A minibinder against holo-[acyl-carrier-protein] synthase

The starting design is a 94-residue minibinder that lies across the beta strands of its target, holo-[acyl-carrier-protein] synthase from a Chloroflexota bacterium. All structures and binding effects here are computed rather than measured, and they could be mistaken.

Target sequence: MLRDPSYQHELPALGVDIVRVERIAGVLQRHPTRFEARVLTDAERSYVRARPENMAGRWAAKEAVSKVLGLGVRGIGWREIEIERLSTGQPMVRLHGNAALRAVQLGIAAIAVSITHEREYAVAVAFGQRTAIEA

Starting binder: MLVVNLELKDIDLTKKEVIKLVGAGVDSGLDAYIEMAKANNEDDDEPFKVSVKFKIPWKSGNGKERLTIKLKDVEVESLKDLKDKFREAFREAQ

This is the structural model for those sequences.
Amino acid sequence: MLRDPSYQHELPALGVDIVRVERIAGVLQRHPTRFEARVLTDAERSYVRARPENMAGRWAAKEAVSKVLGLGVRGIGWREIEIERLSTGQPMVRLHGNAALRAVQLGIAAIAVSITHEREYAVAVAFGQRTAIEA
Amino acid sequence: MLVVNLELKDIDLTKKEVIKLVGAGVDSGLDAYIEMAKANNEDDDEPFKVSVKFKIPWKSGNGKERLTIKLKDVEVESLKDLKDKFREAFREAQ
């Protein structure tokens, strides 16, 4: 738990991504169901419902989280980074499979994410909280 | 020094617009982080030092430029103070 004040207050791992909604709309048009199926869990698809703004937000969030995990897409599927929607509307990160294993390997206990929409753009910012326990 | 790299494709915004958008995102993200820390019973209102650099690309047409927003060895009293420091840095970069 509490071991070193400086460790507890170390700046978290941080990822940012910006995506233009029209770019995502274009991909959805060319690949109407395949893109969502590759990127979203079933729960996420029920929330996004093929709307480009929502999809852009989820894409940006997954990209931001992947940067916190120090990843390219190699070995980790986009469905392994799930962006849940709490009853408050707040997004919450849930990791599965190799993404979850990578977080453990990096000592990242949890990841917070925000998604901001402007008409043409979605911005996601992710902060990873490091564990207090050393390996 | 934490380095945050953005990759922007097909962004048709002015430099000022990019800075405002990223700054707003960072501010909201830190709010989310603070709420997550509270939910996890993490007490972290102690001072700490922060060093972070945002490398923010932007372009108009096909021009490519890179903006750097940086905090180096900045003393912050809390995560709320960190929010204020980020807001100031992004405002000054505009």
């Amino acid at each position: 738990m509490l071991r070193d004040p400086s460790y507890q207050h170390e700046l978290p791992a941080l990822g940012v991504d910006i995506v233009r909604v029209e770019r995502i709309a274009g991909v959805l048009q060319r690949h109407p169901t395949r893109f969502e199926a590759r990127v979203l869990t079933d729960a996420e698809r029920s929330y996004v419902r093929a709307r480009p703004e929502n999809m852009a937000g989820r894409w940006a969030a997954k990209e931001a989280v992947s940067k916190v995990l120090g990843l390219g897409v190699r070995g980790i599927g986009w469905r392994e980074i799930e962006i849940e929607r709490l009853s408050t509307g707040q997004p919450m990160v849930r990791l599965h499979g190799n993404a979850a294993l990578r977080a453990v390997q990096l000592g990242i206990a949890a990841i917070a994410v925000s998604i901001t929409h402007e008409r043409e753009y979605a911005v996601a910012v992710a902060f990873g909280q490091r564990t207090a326990i050393e390996a | 020094m934490l380095v945050v790299n953005l990759e922007l494709k097909d962004i048709d915004l002015t430099k000022k617009e990019v800075i405002k958008l990223v700054g707003a995102g960072v501010d909201s993200g830190l709010d989310a982080y603070i709420e997550m820390a509270k939910a996890n019973n993490e007490d972290d209102d102690e001072p700490f030092k922060v060093s972070v650099k945002f490398k923010i690309p932007w372009k108009s047409g096909n021009g490519k430029e890179r903006l750097t927003i940086k905090l180096k060895d900045v003393e912050v009293e809390s995560l709320k103070d960190l929010k204020d420091k980020f807001r100031e840095a992004f405002r000054e970069a505009q």

The binder's first two strands cover target Leu11, Leu14 and Val16. The loop after its first strand runs past target Ile18 and Tyr121, and its first helix stretches from target Tyr121 over Ser114 to Phe127 and Gln129. We compare each mutant with the reference, the best design so far, and carry replacements forward only when the mutant improves on it.

Q: Do V26G, A37S and E42Q make the binder–target association less stable?

A: Yes, it is predicted to be far less stable. Binder Val26 in the first helix only grazes target Val125 and Phe127, as Ala37 and Glu42 graze target Gln129. The mutant has no reliable pose, so contacts cannot explain the loss, though glycine may weaken the helix.

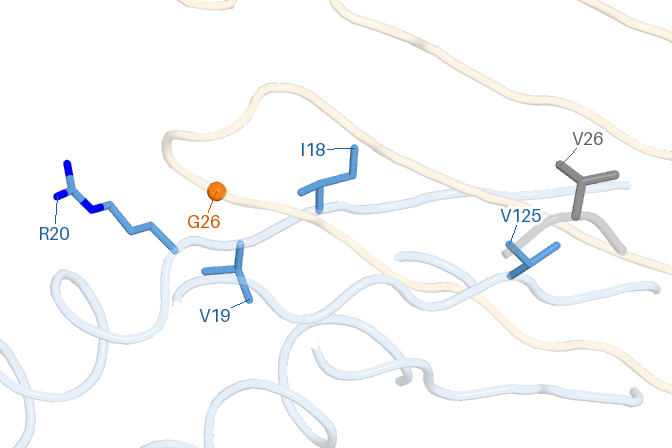
V26G laid onto the reference pose near target Ile18, Arg20 and Val125, with the old side chain gray, the new orange and target residues blue. Here and below, any dashes link polar atoms that lie close in one sampled model; some don't hold up in repeat predictions, and the text doesn't count them.

Q: Is binding preserved in the mutant with V4L and Y33W?

A: No, predicted binding is greatly reduced. In the binder's first strand, Leu4 keeps target Leu14 but loses Val16. In the helix, Trp33 keeps target Pro12 and Phe127 but loses Ala112 and Gln129. Either larger side chain may fit the surface less closely.

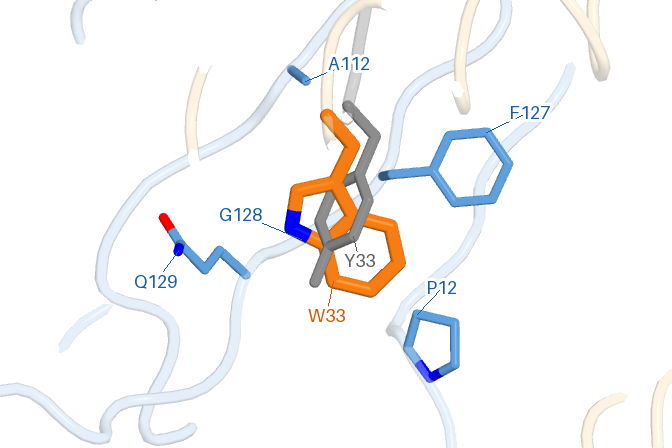
Y33W beside target Pro12, Ala112, Phe127 and Gln129.

Q: Are I11S and S28D a gain-of-affinity pair?

A: Yes, predicted affinity improves, and this becomes the reference. Helix residue Ser28 hardly reaches target Ser114 and Thr116, whereas Asp28 hydrogen-bonds to Thr116, a natural pairing of carboxylate and hydroxyl. In the binder's loop, Ser11 gives up most of isoleucine's packing against target Tyr121, but Asp12 gains a hydrogen bond to it. The new bonds plausibly outweigh that loss.

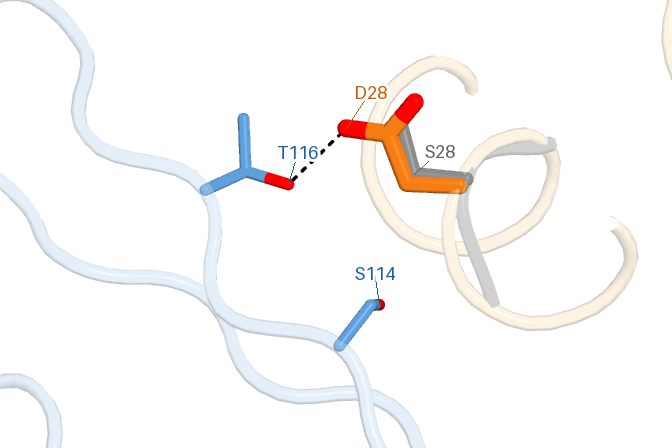
S28D beside target Ser114 and Thr116.

Q: Is this a worse binder than the reference after L2Y and V22T?

A: Yes, it is expected to bind much worse. In the reference, strand residue Leu2 rests on target Leu11 and Leu14, and helix residue Val22 brushes target Ile18. The mutant cannot be placed with confidence, leaving the cause open.

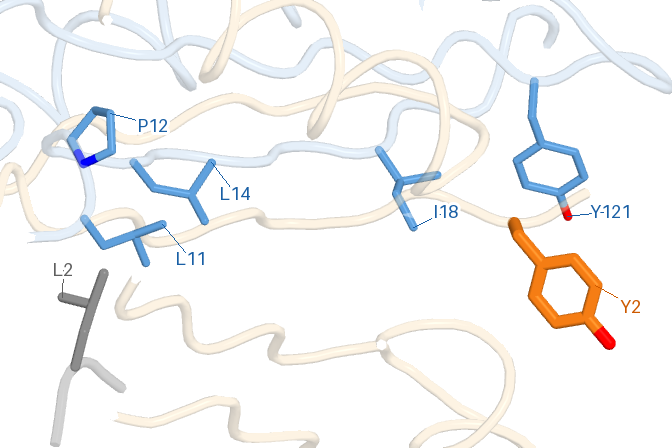
L2Y laid onto the reference pose, with target Leu11, Pro12 and Leu14.

Q: Do Y33V and E42H make the association less stable?

A: Yes, its computed stability falls sharply, and no dependable pose emerges. Binder Tyr33 spans target Pro12, Ala112, Phe127 and Gln129, the last also touched by binder loop residue Glu42. Valine is probably too short to stand in for the ring, although His42 may contribute.

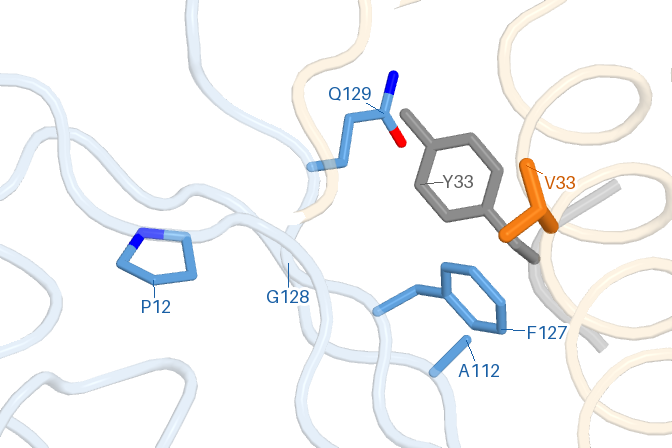
Y33V with target Pro12, Ala112, Phe127 and Gln129.

Q: Is binding preserved with L6V and A37I?

A: Preserved and improved, by prediction, so both are carried forward. Loop residue Val6 holds target Val16 and Ile18 as leucine does. Helix residue Ile37 packs against target Gln129, which alanine scarcely reaches, and binder Glu42 gains a hydrogen bond there while Met36 and Asn40 lose their contacts with it. The fuller side chain at 37 may help, but it is not tested alone.

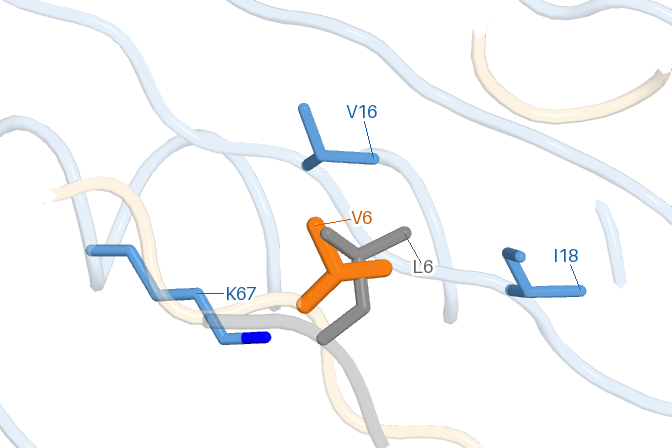
L6V beside target Val16, Ile18 and Lys67.

Q: Do L2E, E7T and E42N bring a gain of affinity?

A: Yes, modelled affinity improves, making this the reference. Binder loop residue Glu7 sits near the like charge of target Asp17. Thr7 instead hydrogen-bonds to target Asp17 and Lys67 and pairs backbone to backbone with Ile18. Binder Glu2 retains the packing on target Leu11 and adds a salt bridge to Arg130, while binder Asn42 loses the hydrogen bond to target Gln129. Trading repulsion for hydrogen bonds is a likely contributor, though the credit belongs to the set.

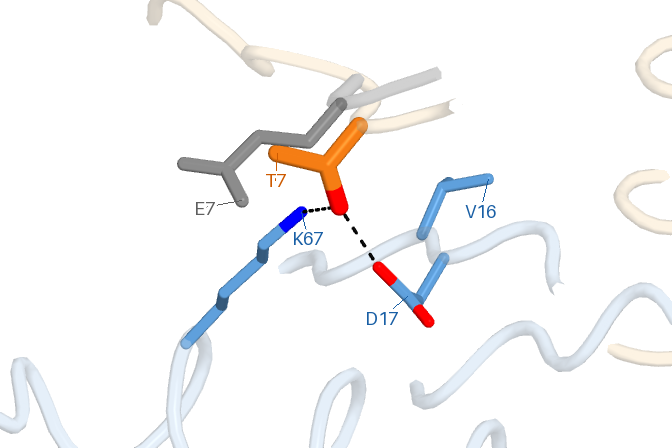
E7T beside target Val16, Asp17 and Lys67.

Q: Is the binder worse than the reference after D10W and F86Y?

A: Yes, it is predicted to bind far worse. Loop residue Trp10 leans on target Arg23 in place of aspartate's backbone hydrogen bond with Arg20, and binder Thr7 and Ser11 lose packing. Position 86, in the binder's second helix, merely moves a faint contact from target Leu11 to Leu14. The bulky indole may unsettle the loop.

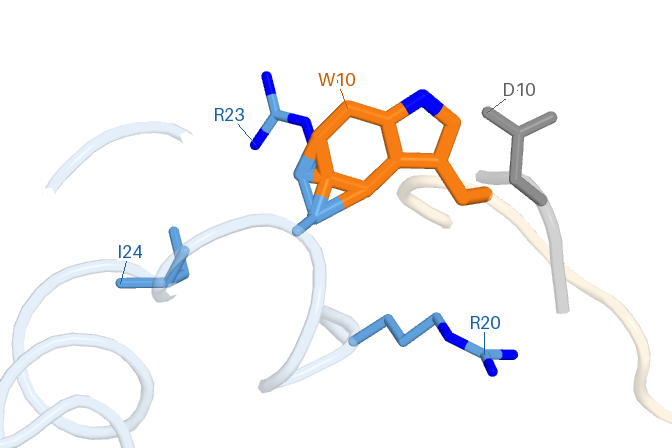
D10W beside target Arg20, Arg23 and Ile24.

Q: Do E2D, M36W and F86V destabilize the association?

A: Yes, severely, according to the prediction. The shorter binder Asp2 keeps target Leu11 but loses the bridge to Arg130. Helix residue Trp36 exchanges target Ile111 for Gln129, and binder Val86 makes no lasting contact. Backbone hydrogen bonds with target Arg20, Ser114 and Tyr121 also vanish, suggesting a widespread loosening.

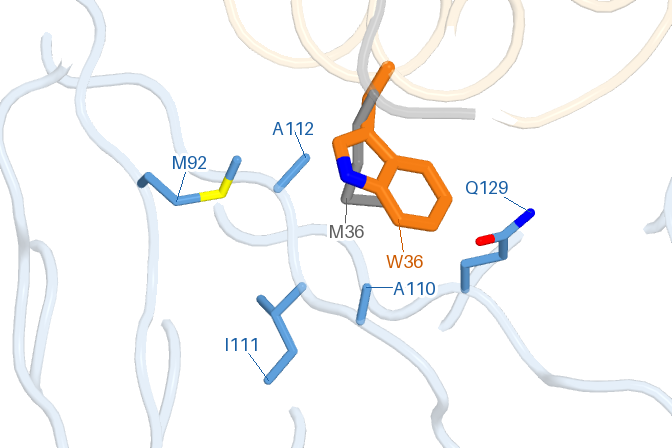
M36W beside target Ala110, Ile111, Ala112 and Gln129.

Q: Is binding preserved with T7E and V52R?

A: No, predicted binding is reduced. Binder Glu7 has only a backbone hydrogen bond with target Lys67, losing threonine's links to Asp17 and Ile18. In the binder's second strand, Arg52 still covers target Leu11 but brings positive charge near Arg130. Both charges appear poorly matched to their surroundings.

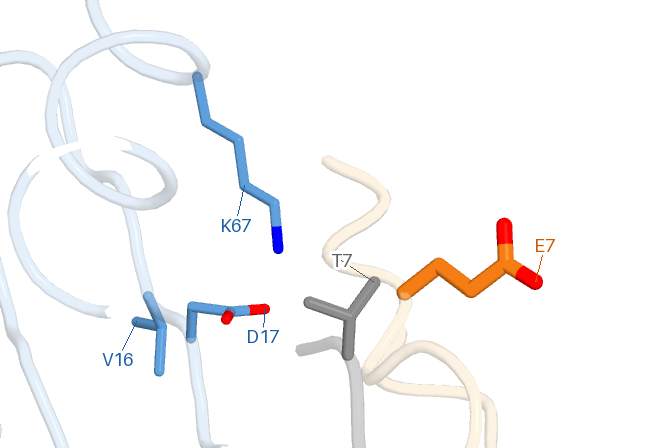
T7E beside target Val16, Asp17 and Lys67.

Q: Are V26F and N40L a gain-of-affinity pair?

A: No, computed affinity is about unchanged, so the reference stays. Binder Phe26 extends beyond target Val125 to Leu14, Val16 and Phe127, while helix residue Leu40, like asparagine, only skims target Ala110. Binder Glu2, Val4 and Ser11 lose packing, which may cancel what the ring adds.

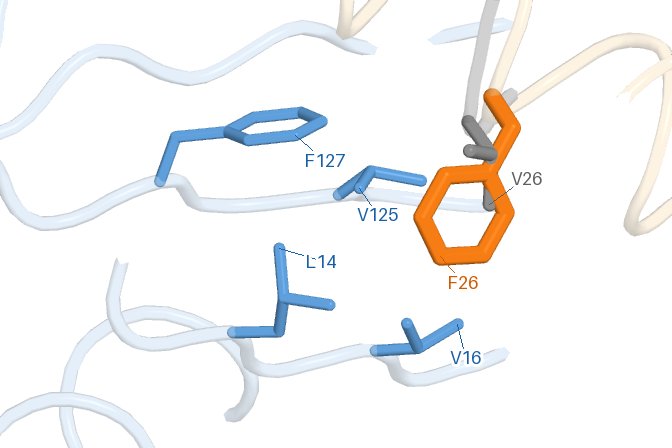
V26F beside target Leu14, Val16, Val125 and Phe127.

Q: Is this a worse binder after D28L and L30Q?

A: Yes, it is modelled as much worse, with no trustworthy pose. Leucine cannot make binder Asp28's hydrogen bond to target Thr116, and glutamine puts a polar group where binder Leu30 meets target Phe127. Either mismatch along the helix could be responsible.

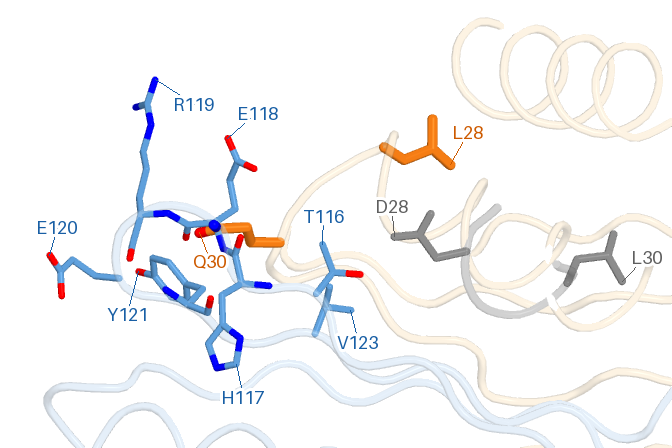
D28L and L30Q laid onto the reference pose, with target Thr116, Glu118, Tyr121 and Val123.

Q: Do D10E, G29R and V50L make the association less stable?

A: Yes, predicted stability drops steeply, and the placement is uncertain. In the reference, binder Asp10 and Gly29 make backbone hydrogen bonds with target Arg20 and Ser114 respectively, and binder Val50 covers target Leu11. Glycine lets a helix approach closely, so arginine may lack room, though the other replacements could matter too.

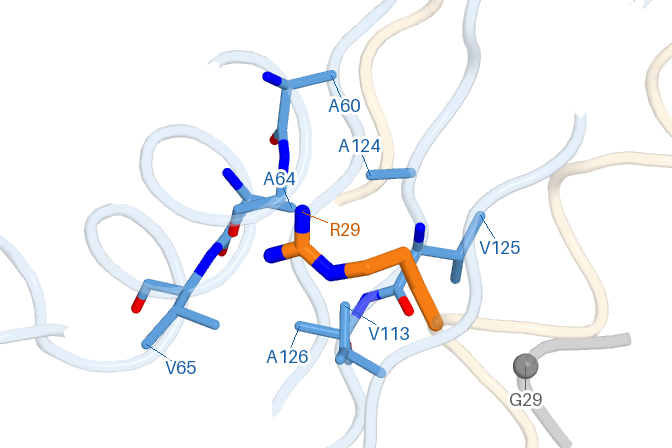
G29R laid onto the reference pose, with target Ala61, Ala64, Val113 and Val125.

Q: Is binding preserved with V26L and M36E?

A: No, it is expected to be much weaker. Binder Leu26 contacts target Leu14 instead of Val125. Binder Met36 lies against target Ala110, Ile111 and Ala112, whereas Glu36 makes only glancing contact. A carboxylate probably suits this nonpolar stretch poorly.

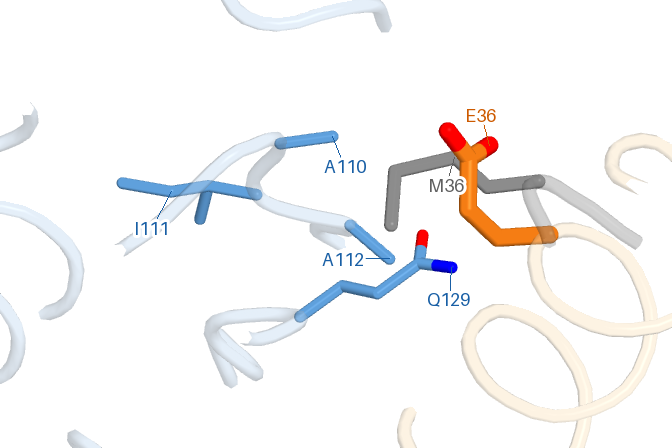
M36E beside target Ala110, Ile111, Ala112 and Gln129.

Q: Do Y33W and M36F bring a gain of affinity?

A: No, they reduce predicted affinity. Here binder Trp33 keeps all of tyrosine's partners, while Phe36 trades target Ile111 for Gln129. Binder Asp10 gains a salt bridge to target Arg23, but backbone hydrogen bonds with target Ser114 and Tyr121 are lost. The larger rings may alter how the helix sits.

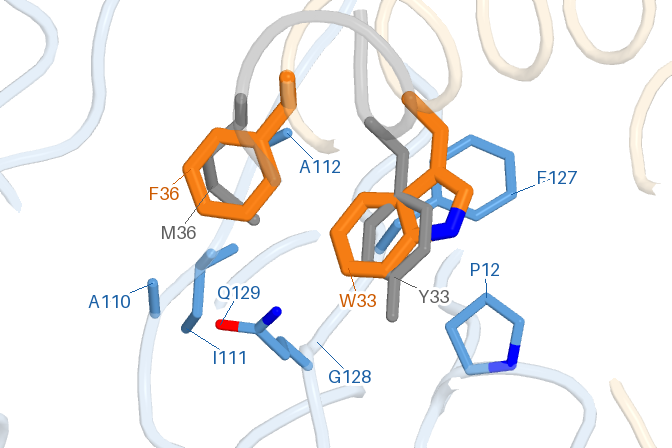
Y33W and M36F beside target Pro12, Ile111, Ala112, Phe127 and Gln129.

Q: Is the binder worse than the reference after V6D, S11Y and D45Y?

A: Yes, far worse in the prediction, and the pose shifts. Binder Asp6 abandons target Val16 and Ile18, plausibly because burying a charge there is costly, and binder Glu2 and Val4 lose contacts too. Binder Tyr11 keeps target Tyr121 and adds packing and a hydrogen bond at Ile18. Binder loop position 45 makes no stable contact either way.

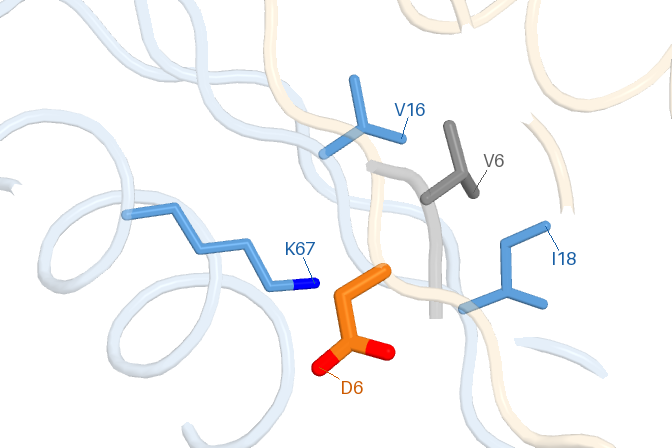
V6D with target Val16, Ile18 and Lys67.

Q: Do V6M and L30F make the association less stable?

A: Yes, it is computed to be much less stable. Binder Met6 keeps target Val16 but loses Ile18, and its neighbour Thr7 loses hydrogen bonds to target Asp17, Ile18 and Lys67. Binder Phe30 meets target Phe127 as leucine does, so suspicion falls on the long methionine displacing the loop.

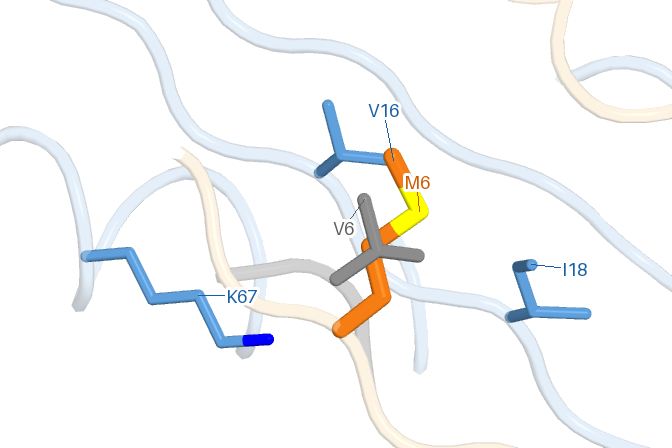
V6M with target Val16, Ile18 and Lys67.

Q: Is binding preserved with E2Q and L8V?

A: Yes, predicted binding is essentially preserved, and the reference stays. Binder Gln2 exchanges the contacts with target Leu11 and Arg130 for hydrogen bonds to the backbone of target Pro12 and Leu14. Loop residue Val8 keeps target Ile18 but loses Tyr121, and binder Asp10 gains a salt bridge to target Arg23. The Arg130 bridge thus seems replaceable.

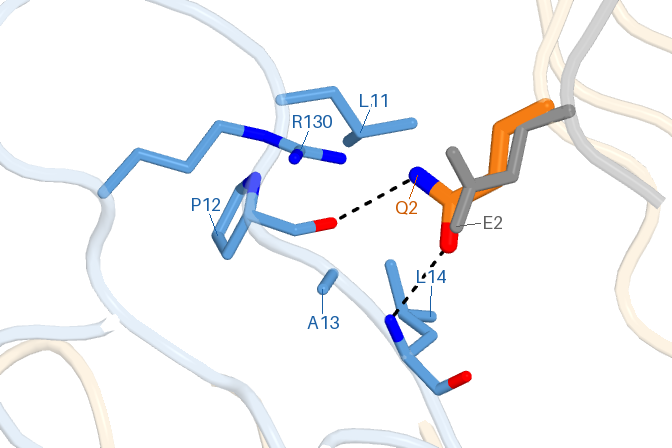
E2Q beside target Leu11, Pro12, Leu14 and Arg130.

Q: Are L21I and V26S a gain-of-affinity pair?

A: No, predicted affinity falls greatly, and no convincing pose remains. Binder Leu21 nestles among target Ile18, Glu118, Tyr121 and Val123, and binder Val26 rests on target Val125. Different branching at 21 or a small polar group at 26 could spoil the helix's packing.

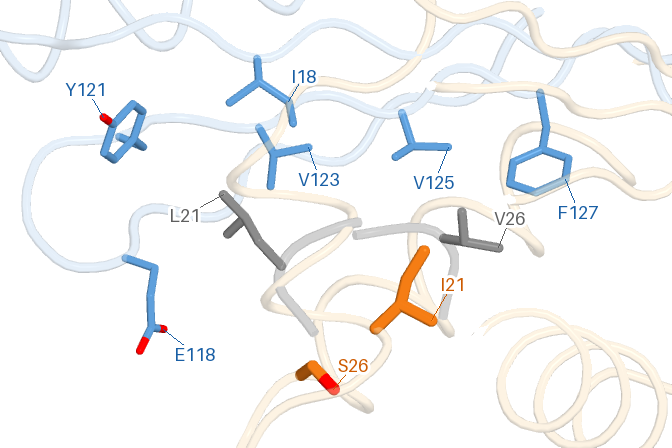
L21I and V26S laid onto the reference pose, with target Ile18, Tyr121, Val123 and Val125.

The best design overall carries L2E, L6V, E7T, I11S, S28D, A37I and E42N. It is predicted to bind far better than the start, with a confidently modelled interface.

Final binder: MEVVNVTLKDSDLTKKEVIKLVGAGVDDGLDAYIEMIKANNNDDDEPFKVSVKFKIPWKSGNGKERLTIKLKDVEVESLKDLKDKFREAFREAQ

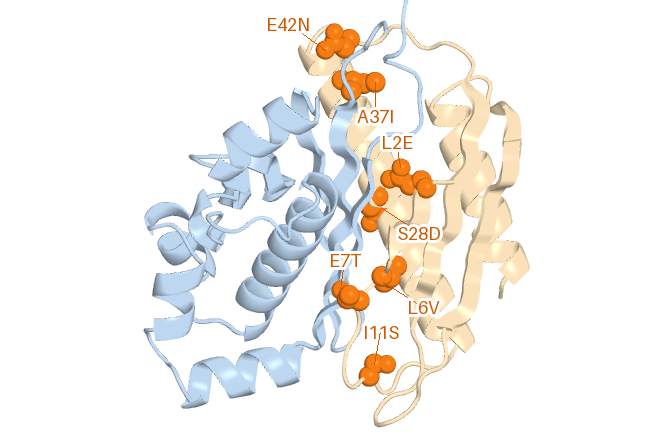
The final complex, with the target pale blue, the binder pale orange and side chains that differ from the start as orange spheres.

So what does this target want? Because replacements always come in groups, preferences at single positions are inferences. The predictions favor nonpolar cover for target Leu11, Leu14, Val16 and Ile18, supplied by binder Val4, Val6, Val50, Val52 and Phe54. Along the binder's helix they favor Leu21 by target Tyr121, valine or phenylalanine at 26, tiny Gly29 at target Ser114, Leu30 and Tyr33 on target Phe127, flexible Met36 by target Ile111, and Ile37 on target Gln129.

Around that packing they favor matched polar groups: binder Thr7 for target Asp17 and Lys67, binder Asp10 and Asp12 for target Arg20, binder Asp28 for target Thr116, and glutamate or glutamine at binder position 2. They argue against like charges near target Asp17 or Arg130, and, on the binder, against polar side chains at 6, 26, 30 or 36 and extra bulk at 10, 29, 33 or 36.